The target is molybdopterin-guanine dinucleotide biosynthesis protein B from Saccharibacillus.

Target sequence: MEPVSGGQRGAVKAHVLQIVGFKNSGKTTLTETLLRLASRLGSRVSVIKHHGHGGEPEAPPADTDASRLFGAGAASSIVSGGGLMLMQGRLPESDDGCGELDALIALTQTYARPDLILIEGFKSEPYPKIVLLRSGEDWTELGTLTNIVLIVTQESEPSPHPALSAKTRPPGLPNVRLLHRQQTEEIEAWFAHWLRGVQTTE

Starting minibinder sequence: MKSIAERIYELYEKNIKDKEFESDEEEAKETMKELKKIAKEYGMSLSNVAFIFMYNLSGKYSEEFWDAFYKAFEEA

Predicted starting complex, target first:
């Protein structure tokens, strides 16, 4: 029906979902689960992770020519081969760090052309986010975040209450579900539905 | 200063020990008035304090109480 166009099209903007929470809230485990599910559903997925302990992320293992050149002060290095790429880069200095995540997203969109970017951390950024709670106390800070689309709990003190999670919505967030991390099927169903929703907005 | 969770638990214990409410609606409305005071005390929004109350005490109240609690929040 539509003619094949040889025309130029801009890159399709990837959908973005943050997974945020304090240390030991299960962020990486949930991110991995969602990555596997999105991949099984046919999405090309990239991941961005904030290094939350401060300092530099761990360098790649193995002594390679690219890693030596990077260590000598190169602003970036790229090694390509076998359909794979490894990159290291030094972020340019900026006056405040605003836009770091935006720059990483733009790089990822150019380089990997994903359908979905899962972002572990960067909790103050405004993208849609799943919030993981270790306890109700975490909500003191995490409840101030914007664009919360799901809340996942890790602990069940005083007790797991599935009826509360299934019927009651968090005060002030009537469209946001509260699920426990052990409710794996419900979390995956939620995510599949969310993912279909964002993909159909064209 | 006590943590918000400790302050909320004190409210719960006082209500169980010192108060008799005629209905879940009455209890929820009185609880919400107290949560407003706690929110001001801690510089937090009512919605966040109400969330922490619900989260920490979810198993201590009936579904009927939680329905009334949600209504009281919407009216507050």
């Amino acid at each position: 029906m539509e003619p094949v166009s040889g025309g130029q099209r801009g890159a399709v903007k990837a959908h973005v979902l943050q997974i945020v929470g304090f240390k030991n809230s299960g962020k990486t485990t949930l991110t991995e689960t969602l990555l596997r599910l999105a991949s099984r559903l046919g999405s090309r997925v990239s991941v961005i992770k904030h290094h939350g302990h401060g300092g530099e992320p761990e360098a790649p293992p193995a002594d390679t020519d690219a890693s030596r050149l990077f260590g000598a002060g190169a602003a970036s290095s790229i090694v390509s081969g076998g359909g794979l790429m490894l990159m290291q880069g030094r972020l340019p200095e900026s006056d405040d760090g605003c836009g770091e995540l935006d720059a990483l997203i733009a790089l990822t969109q150019t380089y990997a052309r994903p359908d979905l970017i899962l972002i572990e951390g960067f909790k103050s950024e405004p993208y849609p986010k799943i919030v993981l709670l270790r306890s109700g106390e975490d909500w003191t800070e995490l409840g101030t975040l914007t664009n919360i689309v799901l809340i996942v709990t890790q602990e069940s003190e005083p007790s797991p209450h599935p009826a509360l999670s299934a019927k009651t919505r968090p005060p002030g967030l009537p469209n946001v579900r509260l699920l426990h991390r052990q409710q794996t099927e419900e979390i995956e169903a939620w995510f599949a539905h969310w993912l279909r929703g964002v993909q159909t907005t064209e | 200063m006590k943590s918000i969770a400790e302050r909320i638990y004190e409210l719960y214990e006082k209500n169980i020990k010192d108060k008799e409410f005629e209905s879940d609606e009455e209890e929820a409305k009185e609880t919400m008035k107290e949560l407003k005071k706690i929110a001001k005390e801690y510089g937090m929004s009512l919605s966040n304090v109400a969330f922490i109350f619900m989260y920490n005490l979810s198993g201590k109240y009936s579904e009927e109480f939680w329905d009334a609690f949600y209504k009281a929040f919407e009216e507050a």

Every structure here, and every gain, loss or lack of change in binding, is computed rather than measured.

The first variant introduces Tyr55Ala and Phe69His into the starting binder, our initial template. Tyr55, on helix 3, lies against the target's Leu133, Ser135, Gly136 and Thr153, while Phe69, on helix 4, grazes Pro171 (every residue numbered above 76 is the target's). The mutations severely compromise predicted affinity, and the binder no longer settles into a reliable pose. Losing the tyrosine ring probably matters, although the histidine may contribute.

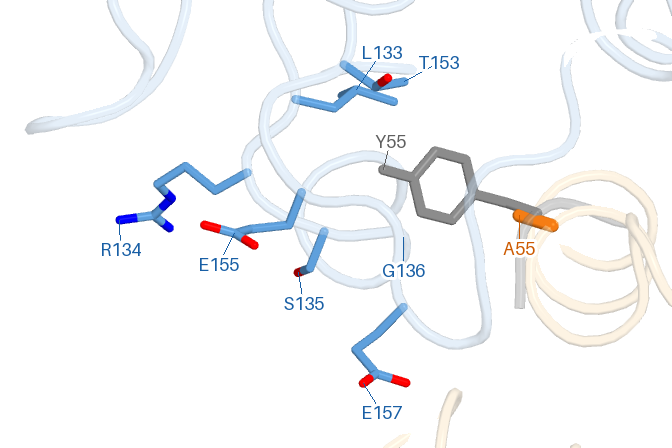
Tyr55Ala overlaid on the template's pose, with the old side chain gray, the new one orange, and target residues including Leu133, Ser135, Gly136 and Thr153 blue. Each close-up shows one of several predicted models, with close polar atoms joined by dashes; only those that persist from model to model count as bonds in the text.

Next come Ile4His and Gly59Met. Ile4, on helix 1, brushes the target's Glu137 and Thr140, and Gly59, on helix 3, makes no consistent contact. With both in place, the target is predicted to be engaged less well than by the template. The variant's placement is uncertain, and such sparse original contacts do not explain the loss.

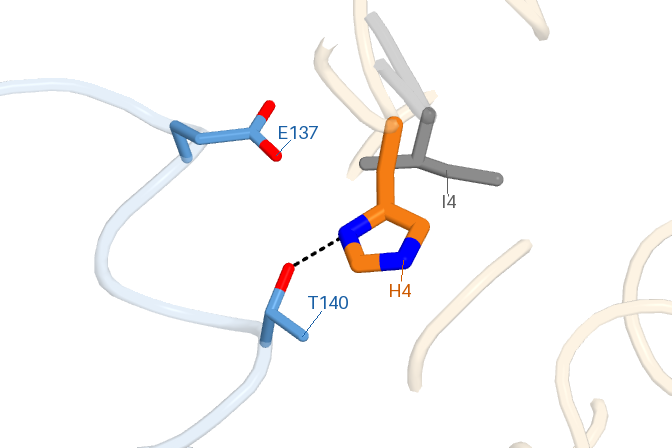
Ile4His beside the target's Glu137 and Thr140.

Ala5Ser and Ser58Leu also alter the fringe of the interface: Ala5 just reaches the target's Glu137, and Ser58 skims Ser159 and His161. With this pair, the modelled binder appears to bind much more tightly, and it becomes the template. Ser5 hydrogen-bonds to Glu137 through both backbone and side chain, Leu58 only grazes Leu164, and the binder's Ile52 gains contact with Gly136. A hydroxyl and a free backbone amide near the start of a helix suit a carboxylate well, so the serine is the more obvious explanation, but neither mutation is tested alone.

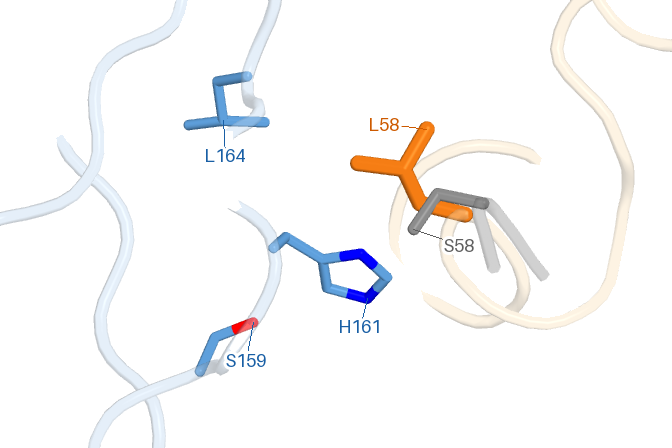
Ser58Leu with the target's Ser159, His161 and Leu164.

Ala50Glu and Phe51Val change neighbors on helix 3. Ala50 rests on the target's Pro171, and Phe51 sits among Leu133, Trp139, Ile151, Pro170 and Pro171. Swapped into the template, they badly impair predicted binding and leave no well-defined complex. Valine is probably too short for this hydrophobic patch, and the glutamate would have no partner for its charge in Pro171.

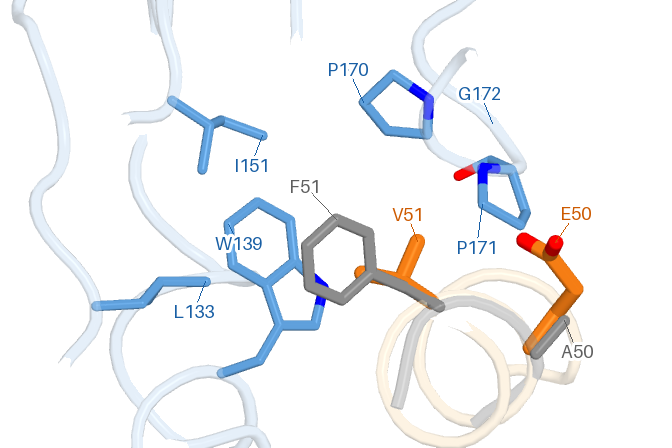
Phe51Val and Ala50Glu overlaid on the template's pose, near the target's Leu133, Trp139, Ile151 and Pro171.

Ile52Met replaces a helix 3 side chain that leans on the target's Gly136 and Trp139. The mutation compromises computed affinity. Methionine keeps Trp139 but trades Gly136 for Glu137, suggesting that the stiffer, branched isoleucine fits better against the backbone exposed at the glycine.

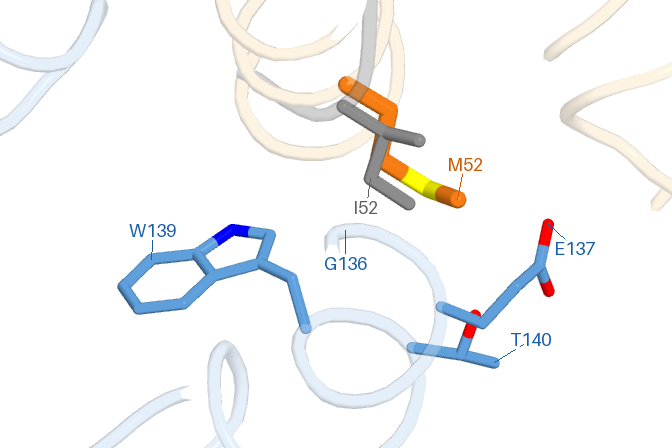
Ile52Met with the target's Gly136, Glu137 and Trp139.

The next variant combines Met54Ala and Phe73Tyr. In this template, Met54 on helix 3 touches the target's Leu178, and Phe73 on helix 4 covers Pro171 and Gly172. With these in place, predicted engagement is far poorer than the template's, and no dependable pose emerges. Alanine may leave a gap, or the added hydroxyl may crowd the target loop; the two effects cannot be separated.

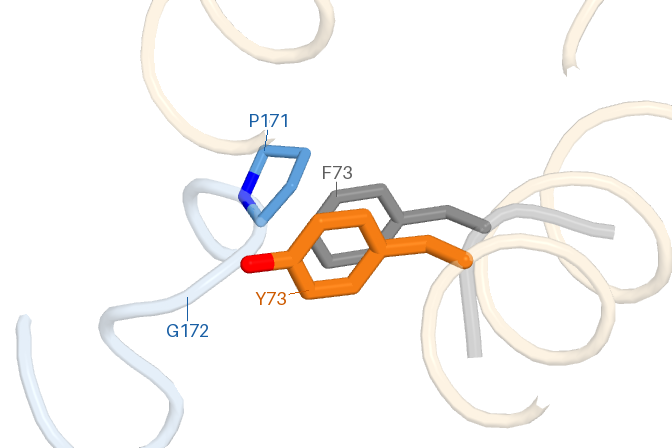
Phe73Tyr beside the target's Pro171 and Gly172.

Asn48Ile is paired with Phe51Asp. Asn48, on helix 3, hydrogen-bonds to the target's Trp139 and lies against it and Gly143, while Phe51 occupies the adjoining hydrophobic patch. With both mutations, the binder is predicted to bind far less tightly and cannot be placed with confidence. Burying a carboxylate among nonpolar side chains should be costly, though this variant alone cannot apportion the blame.

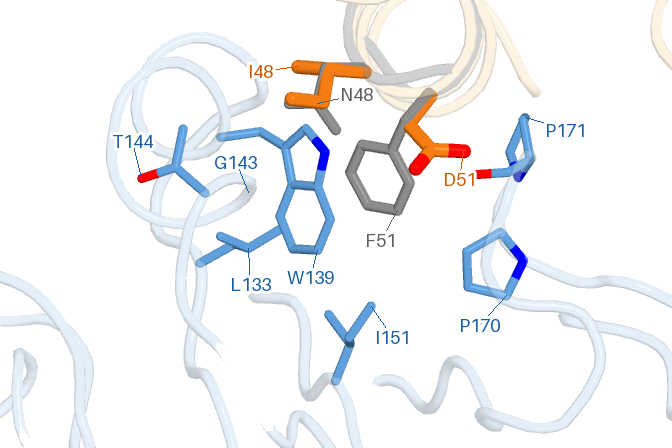
Phe51Asp and Asn48Ile overlaid on the template's pose, with the target's Leu133, Trp139, Gly143 and Ile151.

Met54Lys and Tyr55Ile replace the methionine facing the target's Leu178 and the tyrosine that, besides its ring contacts, now hydrogen-bonds to the backbone of Gln154. Introduced into the template, they sharply impair modelled binding. Lys54 scarcely reaches Thr168, while Ile55 keeps Leu133, Ser135 and Gly136 and adds Leu178, but loses Thr153 and the hydrogen bond. The binder shifts, gaining a hydrogen bond from its Tyr9 to Glu155 but pulling Asn48 off Gly143, Ala50 off Pro171 and Phe51 off Leu133. The new contacts apparently cannot make up for a poorly seated helix 3.

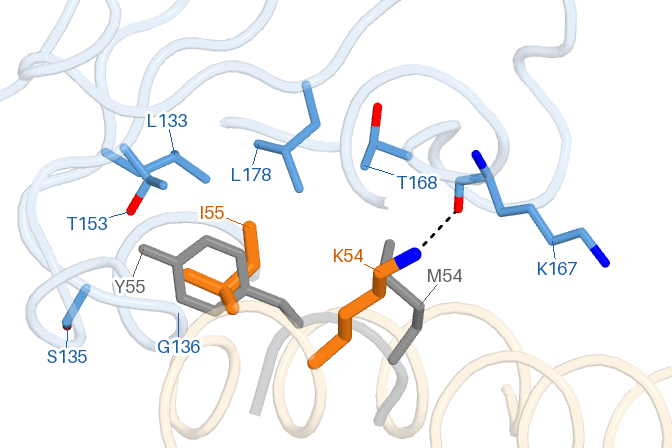
Tyr55Ile and Met54Lys with the target's Leu133, Thr153, Thr168 and Leu178.

Met54Trp changes only the methionine that touches the target's Leu178. The mutation boosts predicted affinity and is carried forward. Trp54 retains Leu178 and spreads along Thr168, Arg169, Pro170 and Pro171. Elsewhere, the binder's Ser3 and Tyr55 gain hydrogen bonds to Glu137 and Glu155 respectively, while Phe51 leaves Pro171 and Asp67 loses a salt bridge to Lys167. The broad indole probably gives this proline-rich loop a surface to rest on, outweighing those losses.

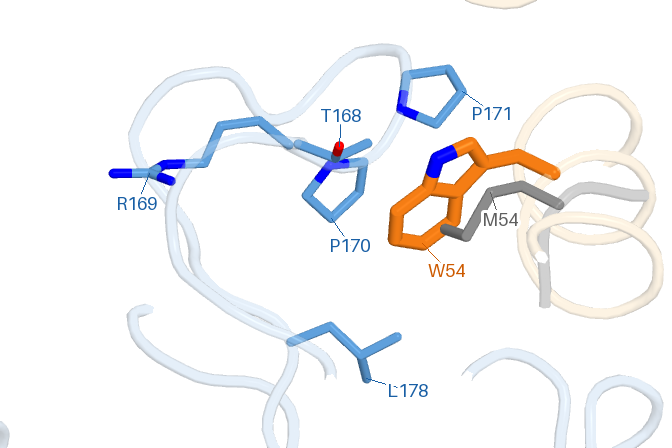
Met54Trp with the target's Thr168, Arg169, Pro170, Pro171 and Leu178.

Met44Leu and Leu58Ala follow. Met44, in a binder loop, contacts the target's Thr140, and Leu58 lightly brushes His161, Leu164 and Thr168. With the pair in place, the target is predicted to be engaged about as well as by the template, which stays unchanged. Leu44 still meets Thr140, and Ala58 settles against Pro162 and Ala163. Gains at Trp54 and Tyr55 may offset losses at Ser5, Asn48 and Ile52.

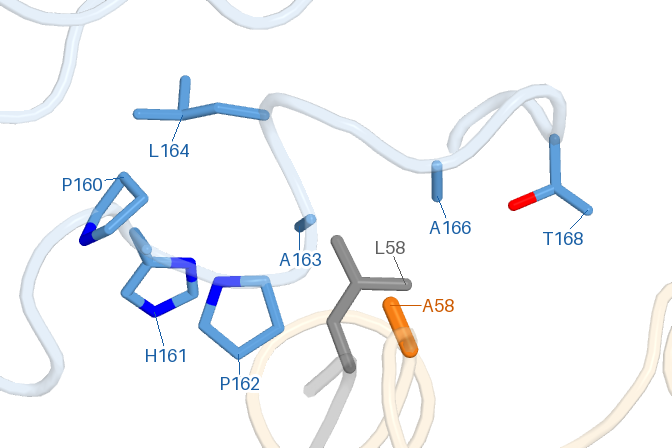
Leu58Ala near the target's His161, Pro162, Ala163 and Leu164.

Ile4Val trims a residue whose backbone hydrogen-bonds to the target's Glu137. With valine, the modelled binder appears to bind about as tightly, so the template is retained. Val4 preserves the backbone bond and fits against Thr140, but the Ser3 hydrogen bond and Ser5 packing to Glu137 disappear, which looks like an even trade.

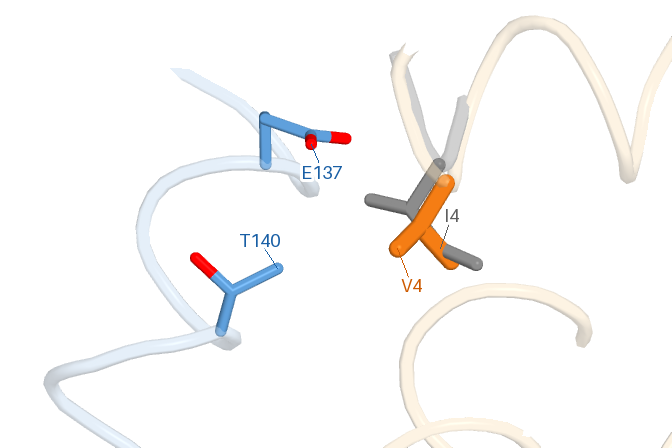
Ile4Val beside the target's Glu137 and Thr140.

Ile4Val then returns alongside Asn48Ile, which replaces the asparagine hydrogen-bonded to the target's Trp139. Swapped into the template, the pair boosts predicted binding, and both mutations are kept. Val4 behaves as before, and Ile48 lies against Trp139 and Gly143 without the hydrogen bond. Since Ile4Val alone is neutral, the gain likely comes from Ile48, whose nonpolar surface may suit the indole better than an amide that must shed water. This also points to the aspartate as the trouble in the earlier pairing of Asn48Ile with Phe51Asp.

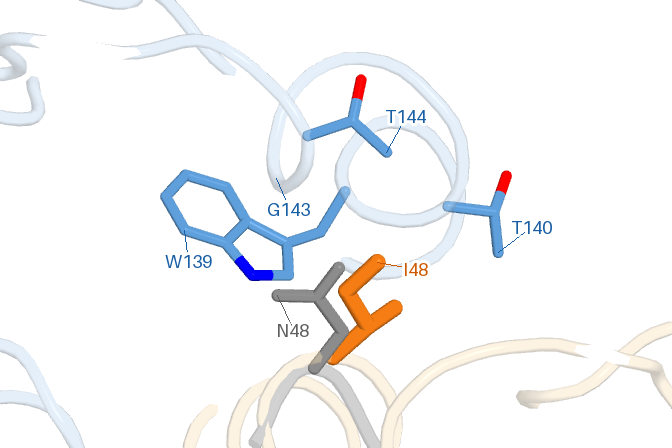
Asn48Ile with the target's Trp139, Thr140, Gly143 and Thr144.

Ile48Leu and Tyr55Glu alter that new contact with Trp139 and Gly143, along with a tyrosine that now spans the target's Leu133, Ser135, Gly136 and Leu178 and hydrogen-bonds to Thr153 and Glu155. The mutations greatly compromise expected affinity, leaving the pose unresolved. Glutamate lacks the ring and would bring negative charge near Glu155, a plausible cause, though the leucine's own effect is unknown.

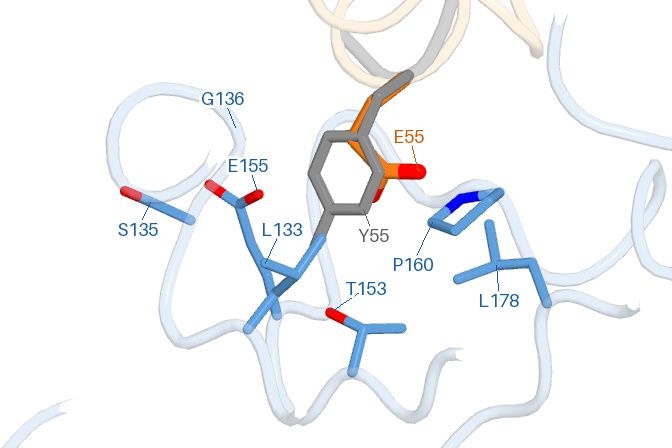
Tyr55Glu overlaid on the template's pose, near the target's Leu133, Thr153, Glu155 and Leu178.

Tyr55Glu appears again with Phe69Arg, at a phenylalanine that now rests on the target's Pro171. With these in place, computed engagement is far worse than the template's, again without a trustworthy pose. The shared glutamate is the natural suspect, although arginine may also be a poor substitute for a ring against proline.

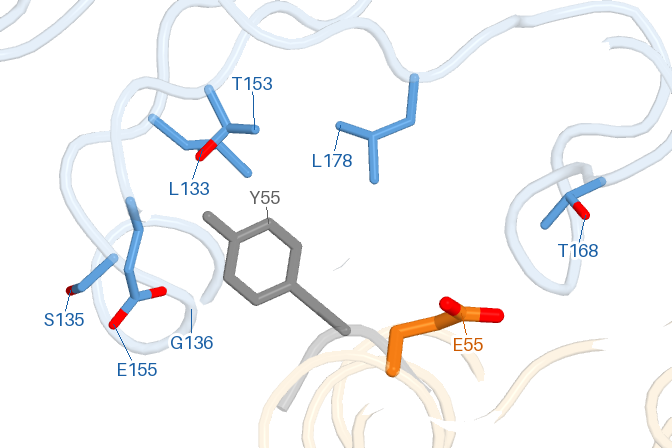
Tyr55Glu overlaid on the template's pose, with the target's Ser135, Thr153, Glu155 and Thr168.

Ser5Asp and Phe51Tyr change the serine bonded to the target's Glu137 and the ring lodged among Leu133, Trp139, Ile151 and Pro170. With both, the binder is expected to bind much less tightly, and its position is uncertain. Aspartate could repel Glu137, and the tyrosine hydroxyl could be buried without a partner; either might be enough.

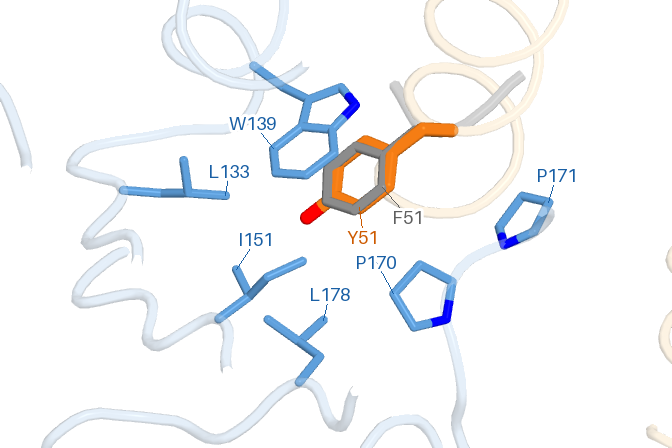
Phe51Tyr among the target's Leu133, Trp139, Ile151 and Pro170.

Val4Arg and Ser5Asn both fall at the start of helix 1, where the existing residues hydrogen-bond to the target's Glu137 and Val4 touches Thr140. Placed in the template, they strongly impair predicted binding. Arg4 still meets Thr140 and Asn5 touches Glu137, but the hydrogen bonds from both positions vanish, and the binder's Ile52 leaves Gly136. The larger side chains probably keep the carboxylate from nestling against the end of the helix.

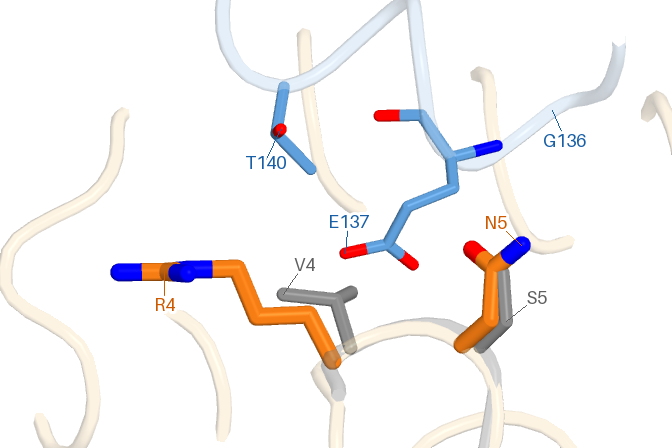
Ser5Asn and Val4Arg with the target's Gly136, Glu137 and Thr140.

Trp54Leu and Tyr55Lys replace adjacent aromatics, one lining the target loop from Thr168 to Pro171 and the other reaching across Leu133, Thr153 and Glu155. These mutations heavily compromise predicted affinity, and no convincing complex forms. Leucine presumably covers less of the loop, and lysine, though it might pair with Glu155, cannot reproduce a flat ring.

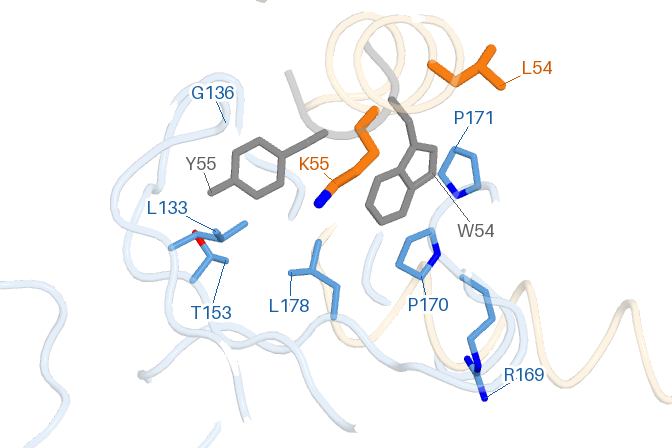
Tyr55Lys and Trp54Leu overlaid on the template's pose, near the target's Leu133, Thr153, Pro170 and Leu178.

Phe51His and Asn56Phe change the ring in the target's hydrophobic patch and a helix 3 asparagine that only skims Gly136. With them in place, the target is predicted to be engaged far less well than by the template, and the pose is ill defined. Histidine may be too polar for the patch, and a phenylalanine at 56 may lack room.

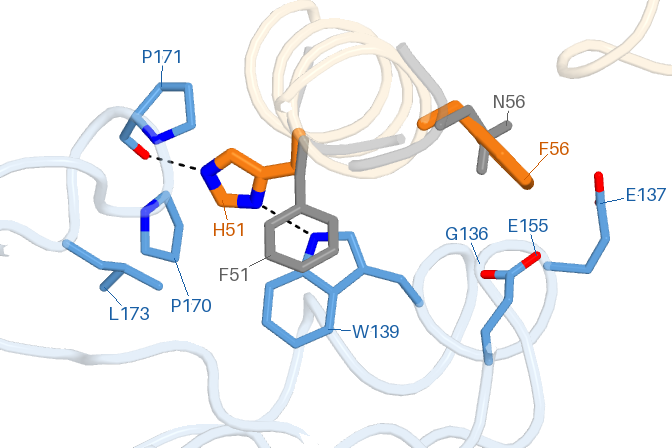
Phe51His and Asn56Phe with the target's Gly136, Trp139, Pro170 and Pro171.

The best design overall carries Ile4Val, Ala5Ser, Asn48Ile, Met54Trp and Ser58Leu. It is predicted to bind far better than the starting binder, with a confidently modelled interface.

Final sequence: MKSVSERIYELYEKNIKDKEFESDEEEAKETMKELKKIAKEYGMSLSIVAFIFWYNLLGKYSEEFWDAFYKAFEEA

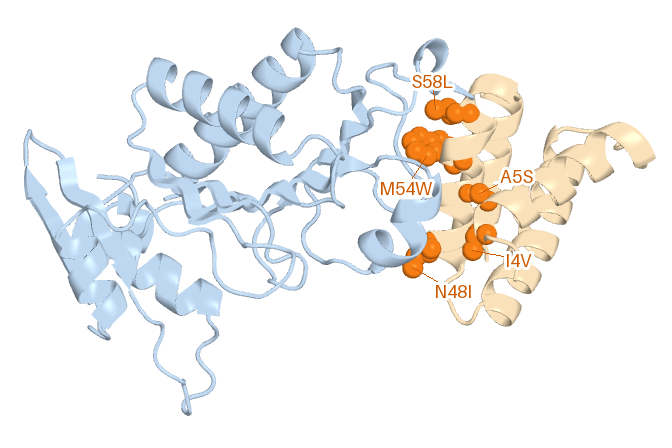
The final complex, with the target pale blue, the binder pale orange and the side chains that differ from the start as orange spheres.

For this target, the predictions favor a largely hydrophobic, aromatic face on helix 3. Phe51 fills the patch formed by the target's Leu133, Trp139, Ile151 and Pro170, with Ile48 and Ile52 also against Trp139. Trp54 covers the loop from Thr168 to Pro171, and Tyr55 combines ring packing with hydrogen bonds to Thr153 and Glu155. Around these, the binder's Ala50, Phe69, Tyr70 and Phe73 gather on Pro171, while compact residues at the start of helix 1, valine or isoleucine at 4 and serine at 5, hold Glu137 through hydrogen bonds. Positions 44 and 58 seem more forgiving.

The predictions disfavor methionine at 52, and every variant that replaces Phe51 or Tyr55 fares far worse, although each also carries a second mutation. With that same caution, they argue against putting charge on the hydrophobic face, shrinking residue 54, or placing bulky polar or acidic side chains where helix 1 meets the target's Glu137.